The surface that the binder covers is formed by one face of a helix, with acidic residues set among greasy ones, and by a neighbouring pair of strands rich in aromatic side chains. The target is a zinc ribbon domain-containing protein from *Duganella guangzhouensis*, possibly one domain of it.

Target sequence: MRKCPSCAEVVKAEAVVCRFCQRELPAIEAPVKTQAQYEEEMLILMDKYSIFFDGFNYFYKKEKFPTFAAALEQAKAA

The helix contributed Q35, E39, E40, M42, L43, M46 and D47. The strands contributed F52, F53, Y58 and F59, and the turn between them D54, G55 and F56. The binder was a nanobody, numbered sequentially along the chain.

Starting binder sequence: EVQLVESGGGLVQPGGSLRLSCAASDYTGTFAVMGWYRQAPGKGREFVAAIQSNGLTKYADSVKGRFTISRDNSKNTVYLQMNSLRAEDTAVYYCAAANLFSDGPKYWGQGTQVTVSS

Folding the sequences together gives this model.
């Protein structure tokens, strides 16, 4: 797993195009982190900013977001 | 192949209680979120409750104070304690599980019928 440098969404390390913003991804030799490692980091941030995921959408203060990066940006801006 | 197996549904009088359980099979990790959705006849599927692996919970407003979600991460099992049941709680209840990525796979149970009738 790795982050897209354009939109910060987490994608598969072997992906050539980000499925969220449709930009080409830079080449990477090997995965930086496992899915479990990224999920642990996301859970820490979600606890810190009170972001909830229901399996489909992320929530911050009753506002719904389709991606984690969008919810986190809103939470940090508050 | 991962399968979610629900149990605990049934017929109950108004004001009664039921406890739903859902266990995942053939999955060795821990789901980031597990939860419950319900669908009444002629209506869309509606969110009921969910619990993250870190213990955070969310409830639909219609069930707050009456329903309690819990989980056992080591068994990939989620529970829904339903108290003070009302006729409008009548629905097929679906267990769901997912990891945190919004485009990742979603797993659903077959559904269990809950009927609240006098």
């Amino acid at each position: 797993m790795r982050k897209c440098p354009s939109c910060a969404e987490v994608v598969k390390a072997e992906a050539v195009v980000c499925r969220f913003c449709q930009r080409e991804l830079p080449a990477i030799e090997a995965p930086v982190k496992t899915q479990a490692q990224y999920e642990e980091e996301m859970l820490i941030l979600m606890d810190k900013y009170s972001i909830f995921f229901d399996g489909f959408n992320y929530f911050y203060k009753k506002e719904k977001f389709p991606t984690f990066a969008a919810a986190l940006e809103q939470a940090k801006a508050a | 192949e991962v399968q979610l197996v629900e149990s605990g549904g049934g017929l109950v009088q108004p004001g009664g209680s039921l406890r739903l359980s859902c266990a995942a099979s053939d999955y060795t990790g821990t789901f980031a979120v597990m939860g419950w959705y319900r669908q009444a006849p002629g209506k869309g599927r509606e969110f009921v409750a969910a619990i993250q692996s870190n213990g955070l919970t969310k409830y639909a407003d219609s069930v707050k104070g009456r329903f309690t979600i819990s989980r056992d991460n080591s068994k990939n099992t989620v529970y829904l304690q339903m108290n003070s049941l009302r006729a409008e709680d009548t629905a097929v209840y679906y267990c769901a599980a997912a990891n945190l990525f919004s485009d990742g796979p979603k797993y659903w149970g077959q559904g269990t019928q809950v009927t609240v009738s006098s």

Structures and outcomes alike were computed, not measured: binding was judged from modelled complexes and from how convincing their interfaces appeared. The starting complex was not modelled confidently enough for its contacts to be read. Each mutant was compared with the current lead, which was replaced only when a mutant ranked higher.

The first mutant, N54->P/L56->W, altered two CDR2 positions of the binder, and its predicted binding was essentially unchanged. Proline stiffens a loop and tryptophan adds aromatic bulk, but neither complex was modelled reliably enough to show what these side chains met. The starting design remained the current lead.

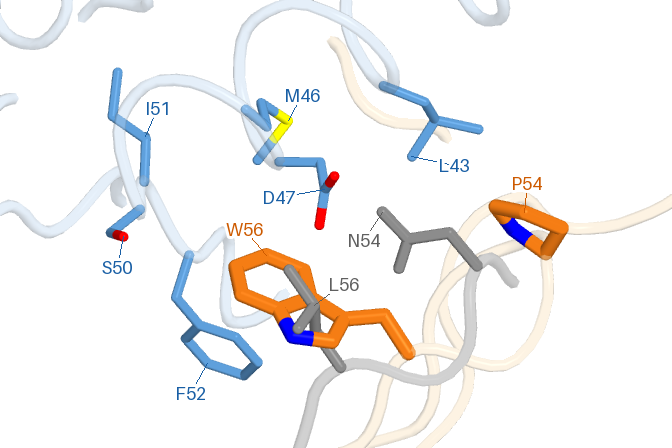
Close-up of N54->P/L56->W, with the old side chains gray, the new ones orange and target residues L43, M46, D47, S50, I51 and F52 blue. These views use one predicted model apiece and draw its polar contacts as dashes; only those that persist from model to model count as bonds in the text.

The A50->D/K106->L mutant placed an acid in CDR2 and removed a positive charge from CDR3. It ranked lower, and the lead was kept. The target surface is itself acidic in places, so the shift towards negative charge may have been unfavourable, although no reliable contacts were available to test this.

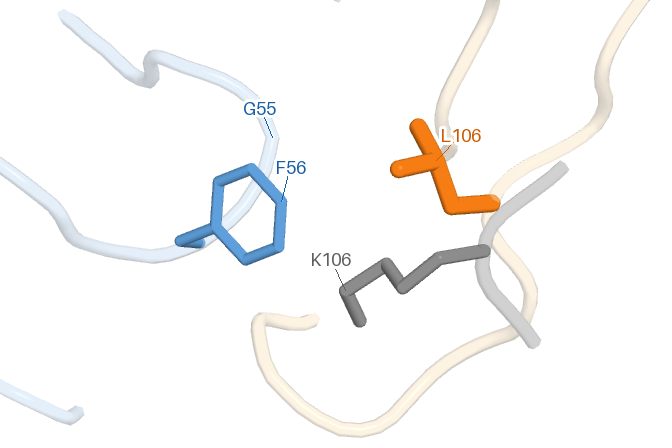
Close-up of K106->L, with target residues G55 and F56.

In V33->S/T57->H, a greasy CDR1 residue became small and polar, while a CDR2 threonine became histidine. The mutant was predicted to bind about as well as the current lead, which stayed in place. With the pose still uncertain, the contacts could not explain why.

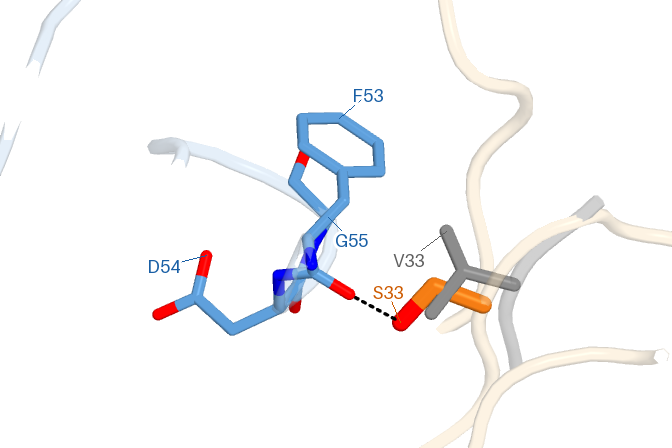
Close-up of V33->S, with target residues F53, D54 and G55.

The S53->A/L56->I mutant made two conservative changes in CDR2, one losing a hydroxyl and the other only reshaping an aliphatic side chain. The modelled interface neither improved nor deteriorated appreciably, and the lead did not change. Again, no dependable contacts could be compared.

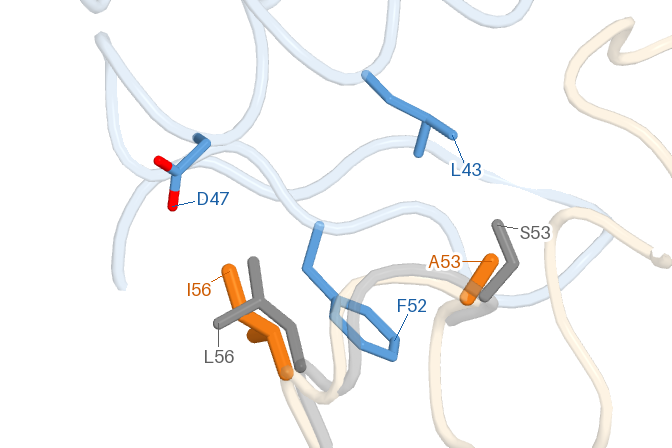
Close-up of S53->A/L56->I, with target residues L43, D47 and F52.

The next mutant, A32->R/N99->G/D103->Y, combined one CDR1 mutation with two in CDR3. It ranked far higher and became the current lead. Its contacts could now be read: R32 lay against L43, G99 came only marginally near E39 and F53, and Y103 packed on R19 and F20 while its side chain hydrogen-bonded to the backbone of V10. Replacing an acid with an aromatic residue beside F20 may have helped, but the three mutations were not separated.

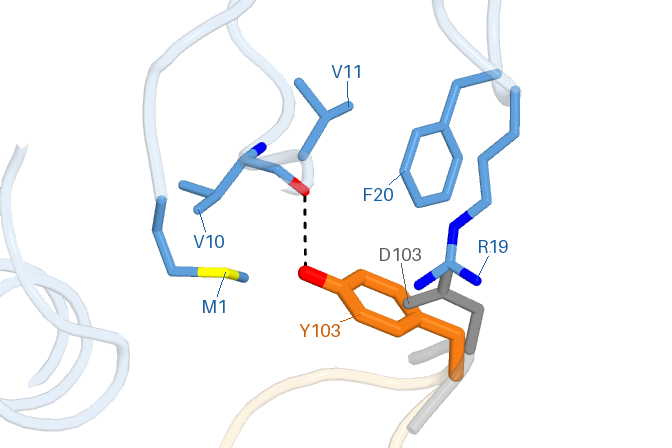
Close-up of D103->Y, with target residues M1, V10, V11, R19 and F20.

The R32->A/G99->N/P105->E mutant restored the original residues at 32 and 99 and added an acid at 105. Predicted binding was greatly reduced, so the lead was retained. A32 lost the contact with L43, and the backbone hydrogen bond from L100 to E39 disappeared. N99 gained only a marginal approach to Q35, and position 105 had no steady contact before or after. Losing the long, charged arginine beside an acidic helix is a plausible cause, but not an isolated one.

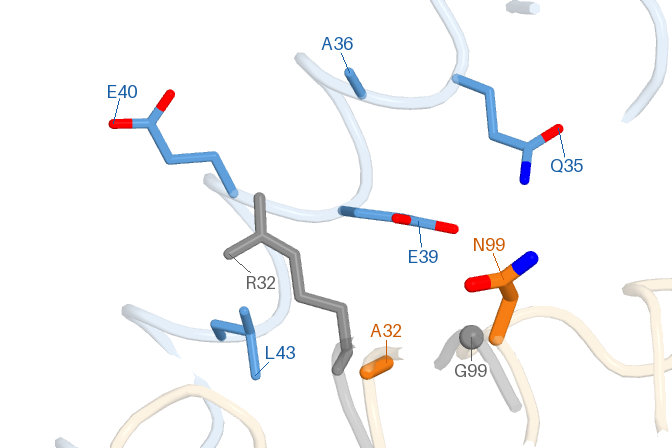
Close-up of R32->A/G99->N, with target residues Q35, A36, E39, E40 and L43.

L56->I/L100->G/Y103->F was predicted to diminish binding severely, and the lead stood. In that lead, L56 packed on F52. L100 sat among E39, M42, L43, M46 and F53, with backbone hydrogen bonds to E39 and Y58. The mutant's own contacts could not be read with confidence. Glycine has no side chain to fill the greasy pocket around L100, which probably mattered, though phenylalanine also gave up the hydroxyl of Y103.

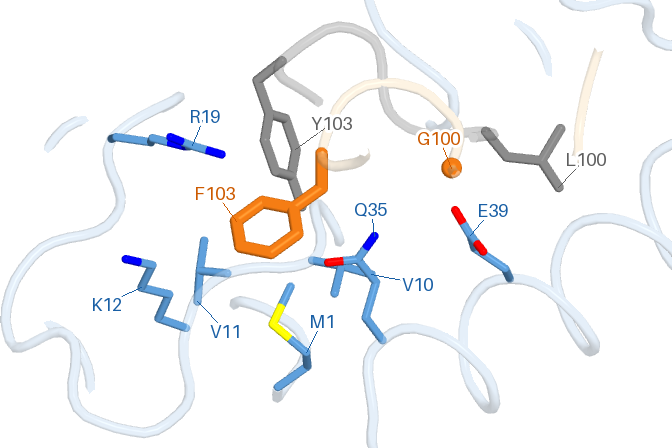
Close-up of L100->G/Y103->F laid onto the earlier design's pose, with target residues M1, V10, V11, K12, R19, Q35 and E39.

V33->T/I51->L/S53->Q changed one CDR1 and two CDR2 residues, and the mutant ranked lower than the current lead, which was kept. V33 had packed on F53 and D54. T33 stayed on F53 and gained a side-chain hydrogen bond to its backbone, but left D54. Positions 51 and 53 made only marginal contacts throughout, with F52 and L43 respectively. The extra hydrogen bond did not rescue the mutant, and the contacts do not settle why.

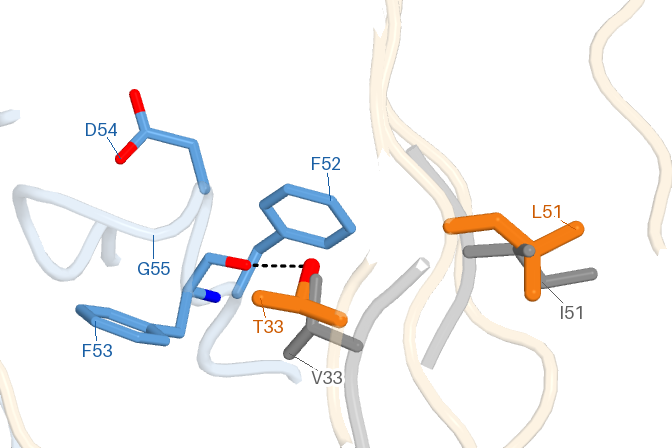
Close-up of V33->T/I51->L, with target residues F52, F53, D54 and G55.

With L100->N/K106->R, both in CDR3, the modelled interface deteriorated sharply and the lead was unchanged. K106 had packed on G55 and F56, its side chain hydrogen-bonding to the backbone of G55. Arginine keeps the positive charge, whereas asparagine puts a polar group where L100 had met mostly greasy neighbours. The latter seems the likelier fault, but the mutant's contacts were not reliably modelled.

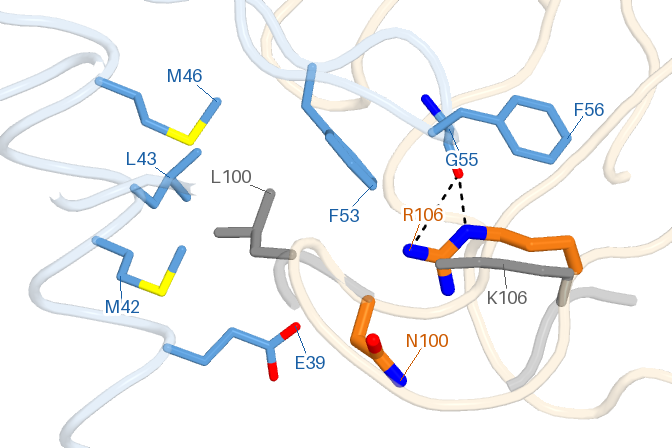
Close-up of L100->N/K106->R, with target residues E39, M42, L43, M46, F53, G55 and F56.

The L56->R/G99->R/S102->T mutant ranked lower, and the lead was kept. R56 still packed on F52 and gained a salt bridge with D47, while R99 lost the slight contacts of G99. S102 had packed on F53 and Y58, with a backbone hydrogen bond to Y58. T102 moved to the helix, packing on E39 and M42 and hydrogen-bonding to Q35 and E39. Leaving the aromatic strand residues may have cost more than the new polar contacts returned.

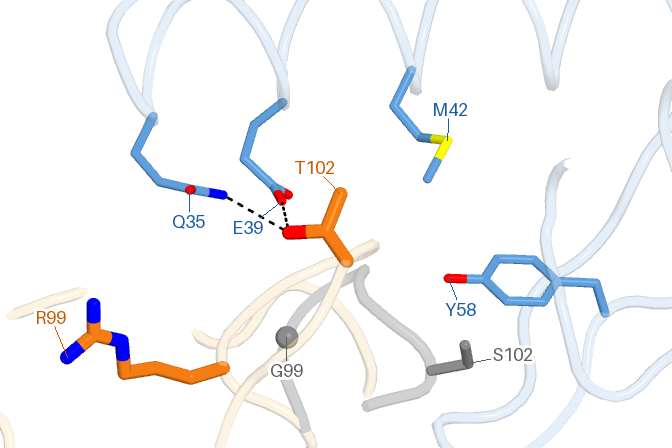
Close-up of G99->R/S102->T, the old binder laid onto the new pose, with target residues Q35, E39, M42 and Y58.

V33->Y/Y103->W enlarged one side chain in CDR1 and one in CDR3. Predicted binding was reduced and the current lead survived. Y33 kept F53 and D54, added G55 and gained a side-chain hydrogen bond to the backbone of D54. W103 kept R19 and F20 and reached M1, but lost the hydrogen bond to the backbone of V10. That loss may have contributed, though added bulk at either position could also have done so.

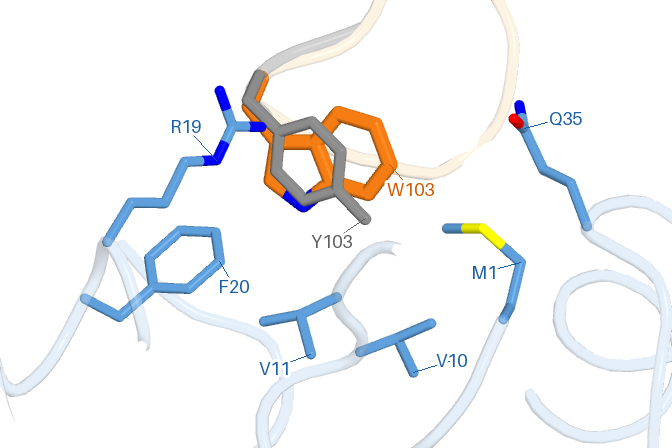
Close-up of Y103->W, with target residues M1, V10, V11, R19, F20 and Q35.

F31->P/S102->P introduced a proline into both CDR1 and CDR3. This mutant ranked higher and became the current lead. Residue 31 had no steady target contact in either form. P102 stayed on F53 and Y58 and added F20, but the backbone hydrogen bond to Y58 was lost, as proline has no backbone N-H to offer. Greater nonpolar contact may have compensated, although any effect of P31 was not isolated.

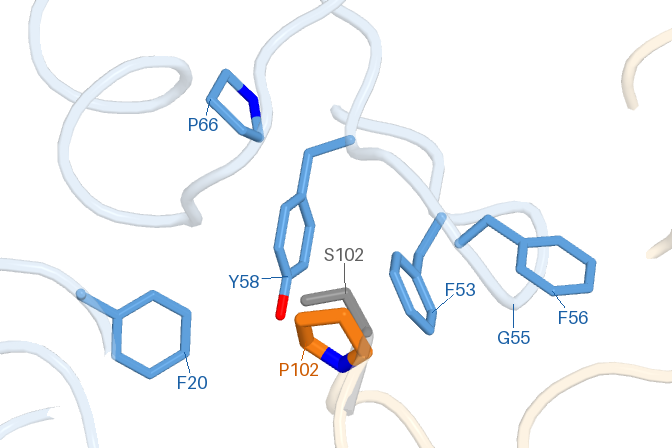
Close-up of S102->P, with target residues F20, F53, G55, F56, Y58 and P66.

The L56->F/K58->N mutant changed two CDR2 residues and ranked far lower, leaving the lead as it was. L56 had packed on S50 and F52, and K58 on F52 and F59. Asparagine is too short to replace the long aliphatic stretch of lysine over those aromatic rings, a reasonable but unproven explanation, since the mutant's contacts could not be trusted.

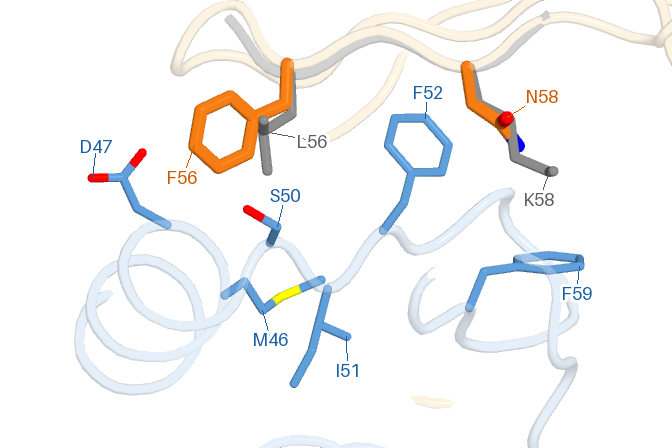
Close-up of L56->F/K58->N laid onto the earlier design's pose, with target residues M46, D47, S50, I51, F52 and F59.

K58->Q/A98->V/F101->N was predicted to diminish binding strongly, and the lead was retained. Before mutation, K58 covered F52 and F59, A98 only grazed G55, and F101 packed on V10, Q35, E39 and M42. Replacing aromatic F101 with polar asparagine probably weakened the contact with M42. With no dependable pose for the mutant, the three contributions remained entangled.

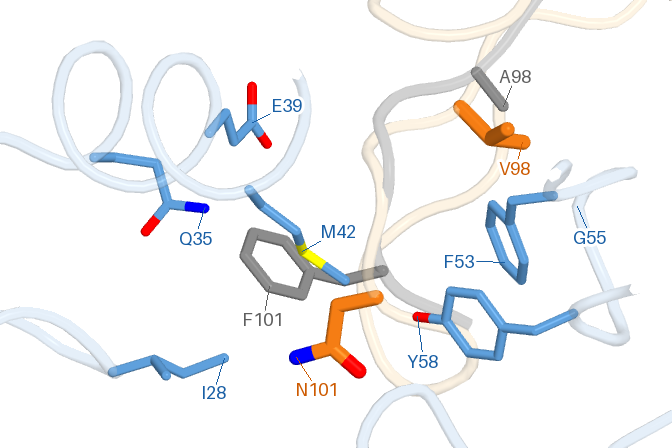
Close-up of A98->V/F101->N, with target residues I28, Q35, E39, M42, F53, G55 and Y58.

L56->P/P102->Y was predicted to boost binding, and it replaced the current lead. P56 kept its place on F52 but left S50. Y102 retained F53 and Y58, exchanged F20 for T67 and regained the backbone hydrogen bond to Y58. An aromatic side chain among aromatic neighbours, with that hydrogen bond restored, plausibly favoured the change, but P56 may have shared in it.

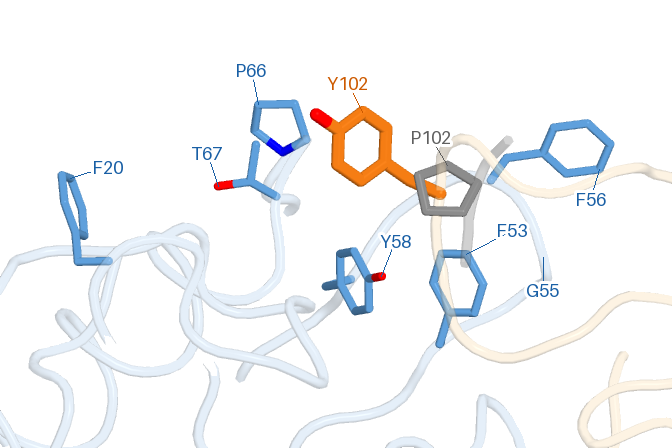
Close-up of P102->Y, with target residues F20, F53, G55, F56, Y58, P66 and T67.

In T57->K/F101->L, predicted binding fell steeply and the lead did not change. K57, like T57, made only a marginal contact with F52, and L101 kept the same neighbours as F101: Q35, E39 and M42. The striking change was next door, where Y102 lost F53, Y58 and its backbone hydrogen bond. Leucine is smaller than phenylalanine and not aromatic, so it may have held the loop less well.

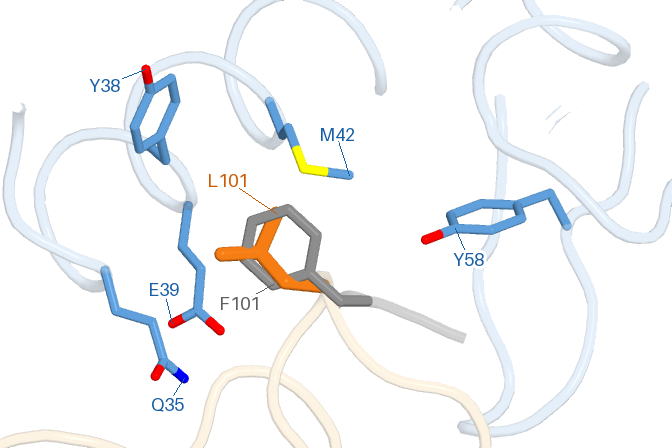
Close-up of F101->L, with target residues Q35, Y38, E39, M42 and Y58.

The R32->H/L100->A mutant ranked far lower, and the lead was kept. R32 had formed salt bridges with E39 and E40, packed on L43 and hydrogen-bonded through its side chain to the backbone of A36; H32 kept only L43. A100 remained on E39 and M42 but lost L43, M46, F53 and the backbone hydrogen bond to E39. Both replacements were smaller and gave up contacts, so either could account for the drop.

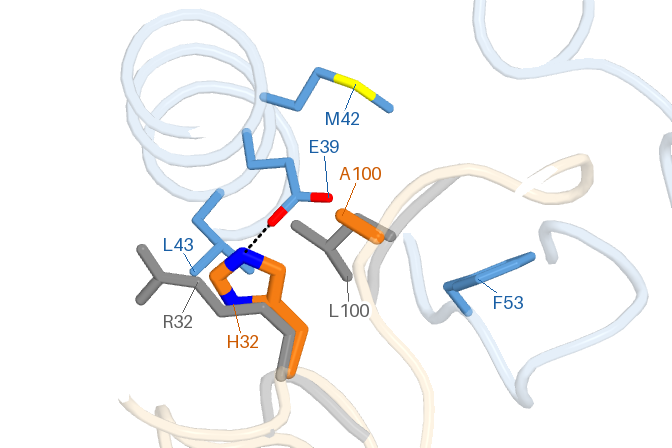
Close-up of R32->H/L100->A, the old binder laid onto the new pose, with target residues E39, M42, L43 and F53.

For Q52->W/P56->V/G99->K, the modelled interface deteriorated badly, and the lead stood. Q52 had packed on F52 and hydrogen-bonded through its side chain to the backbone of F53, P56 had packed on F52, and G99 had only skimmed E39 and F53. Tryptophan cannot reproduce glutamine's amide, which may have mattered, but the mutant's pose was too uncertain to apportion the loss.

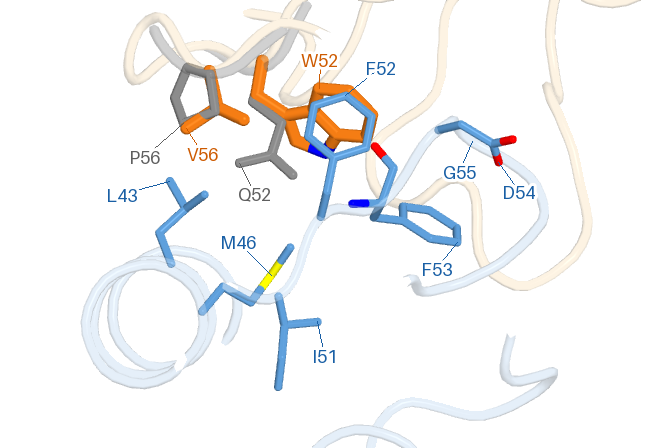
Close-up of Q52->W/P56->V laid onto the earlier design's pose, with target residues L43, M46, I51, F52, F53, D54 and G55.

The highest-ranked design overall was therefore the L56->P/P102->Y mutant, which also carried P31, R32, G99 and Y103 from earlier leads. It was predicted to bind far better than the starting design, through a confidently modelled interface.

Final binder sequence: EVQLVESGGGLVQPGGSLRLSCAASDYTGTPRVMGWYRQAPGKGREFVAAIQSNGPTKYADSVKGRFTISRDNSKNTVYLQMNSLRAEDTAVYYCAAAGLFYYGPKYWGQGTQVTVSS

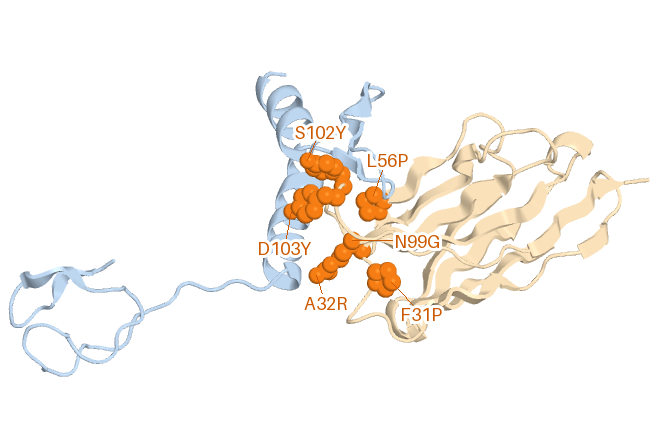
The whole final complex, with the target pale blue, the binder pale orange and the side chains that differ from the start shown as orange spheres.

Taken together, the predictions favor a binder that sets a positive charge against the acidic helix and greasy or aromatic side chains against the rest of the surface. At 32, a long arginine suits E39 and E40; alanine and histidine both accompanied large losses. At 100, leucine fills the space between helix and strands, and glycine, asparagine and alanine all coincided with steep declines. Position 101 appears to want phenylalanine, and 102 a side chain that stays on F53 and Y58, as proline and then tyrosine did and threonine did not. In CDR2, Q52 and K58 are best kept for their contacts with the strands, and proline at 56 was the only replacement there found in a higher-ranked mutant. K106, which reaches G55 and F56, is also better left alone.

Other positions call for restraint. Glycine at 99 is favored over asparagine, arginine or lysine, and valine at 33 over threonine or tyrosine, although serine at 33 made no difference in the poorly modelled starting design. Tyrosine at 103 outranked phenylalanine and tryptophan, yet its contacts are not among the main ones in the final model, so its role is less clear. Most of these mutations were tested in combination, so the lessons for single positions remain tentative. What the predictions most clearly advise against is trimming or polarising the greasy CDR3 core, or trusting one new hydrogen bond or salt bridge to repay contacts lost elsewhere.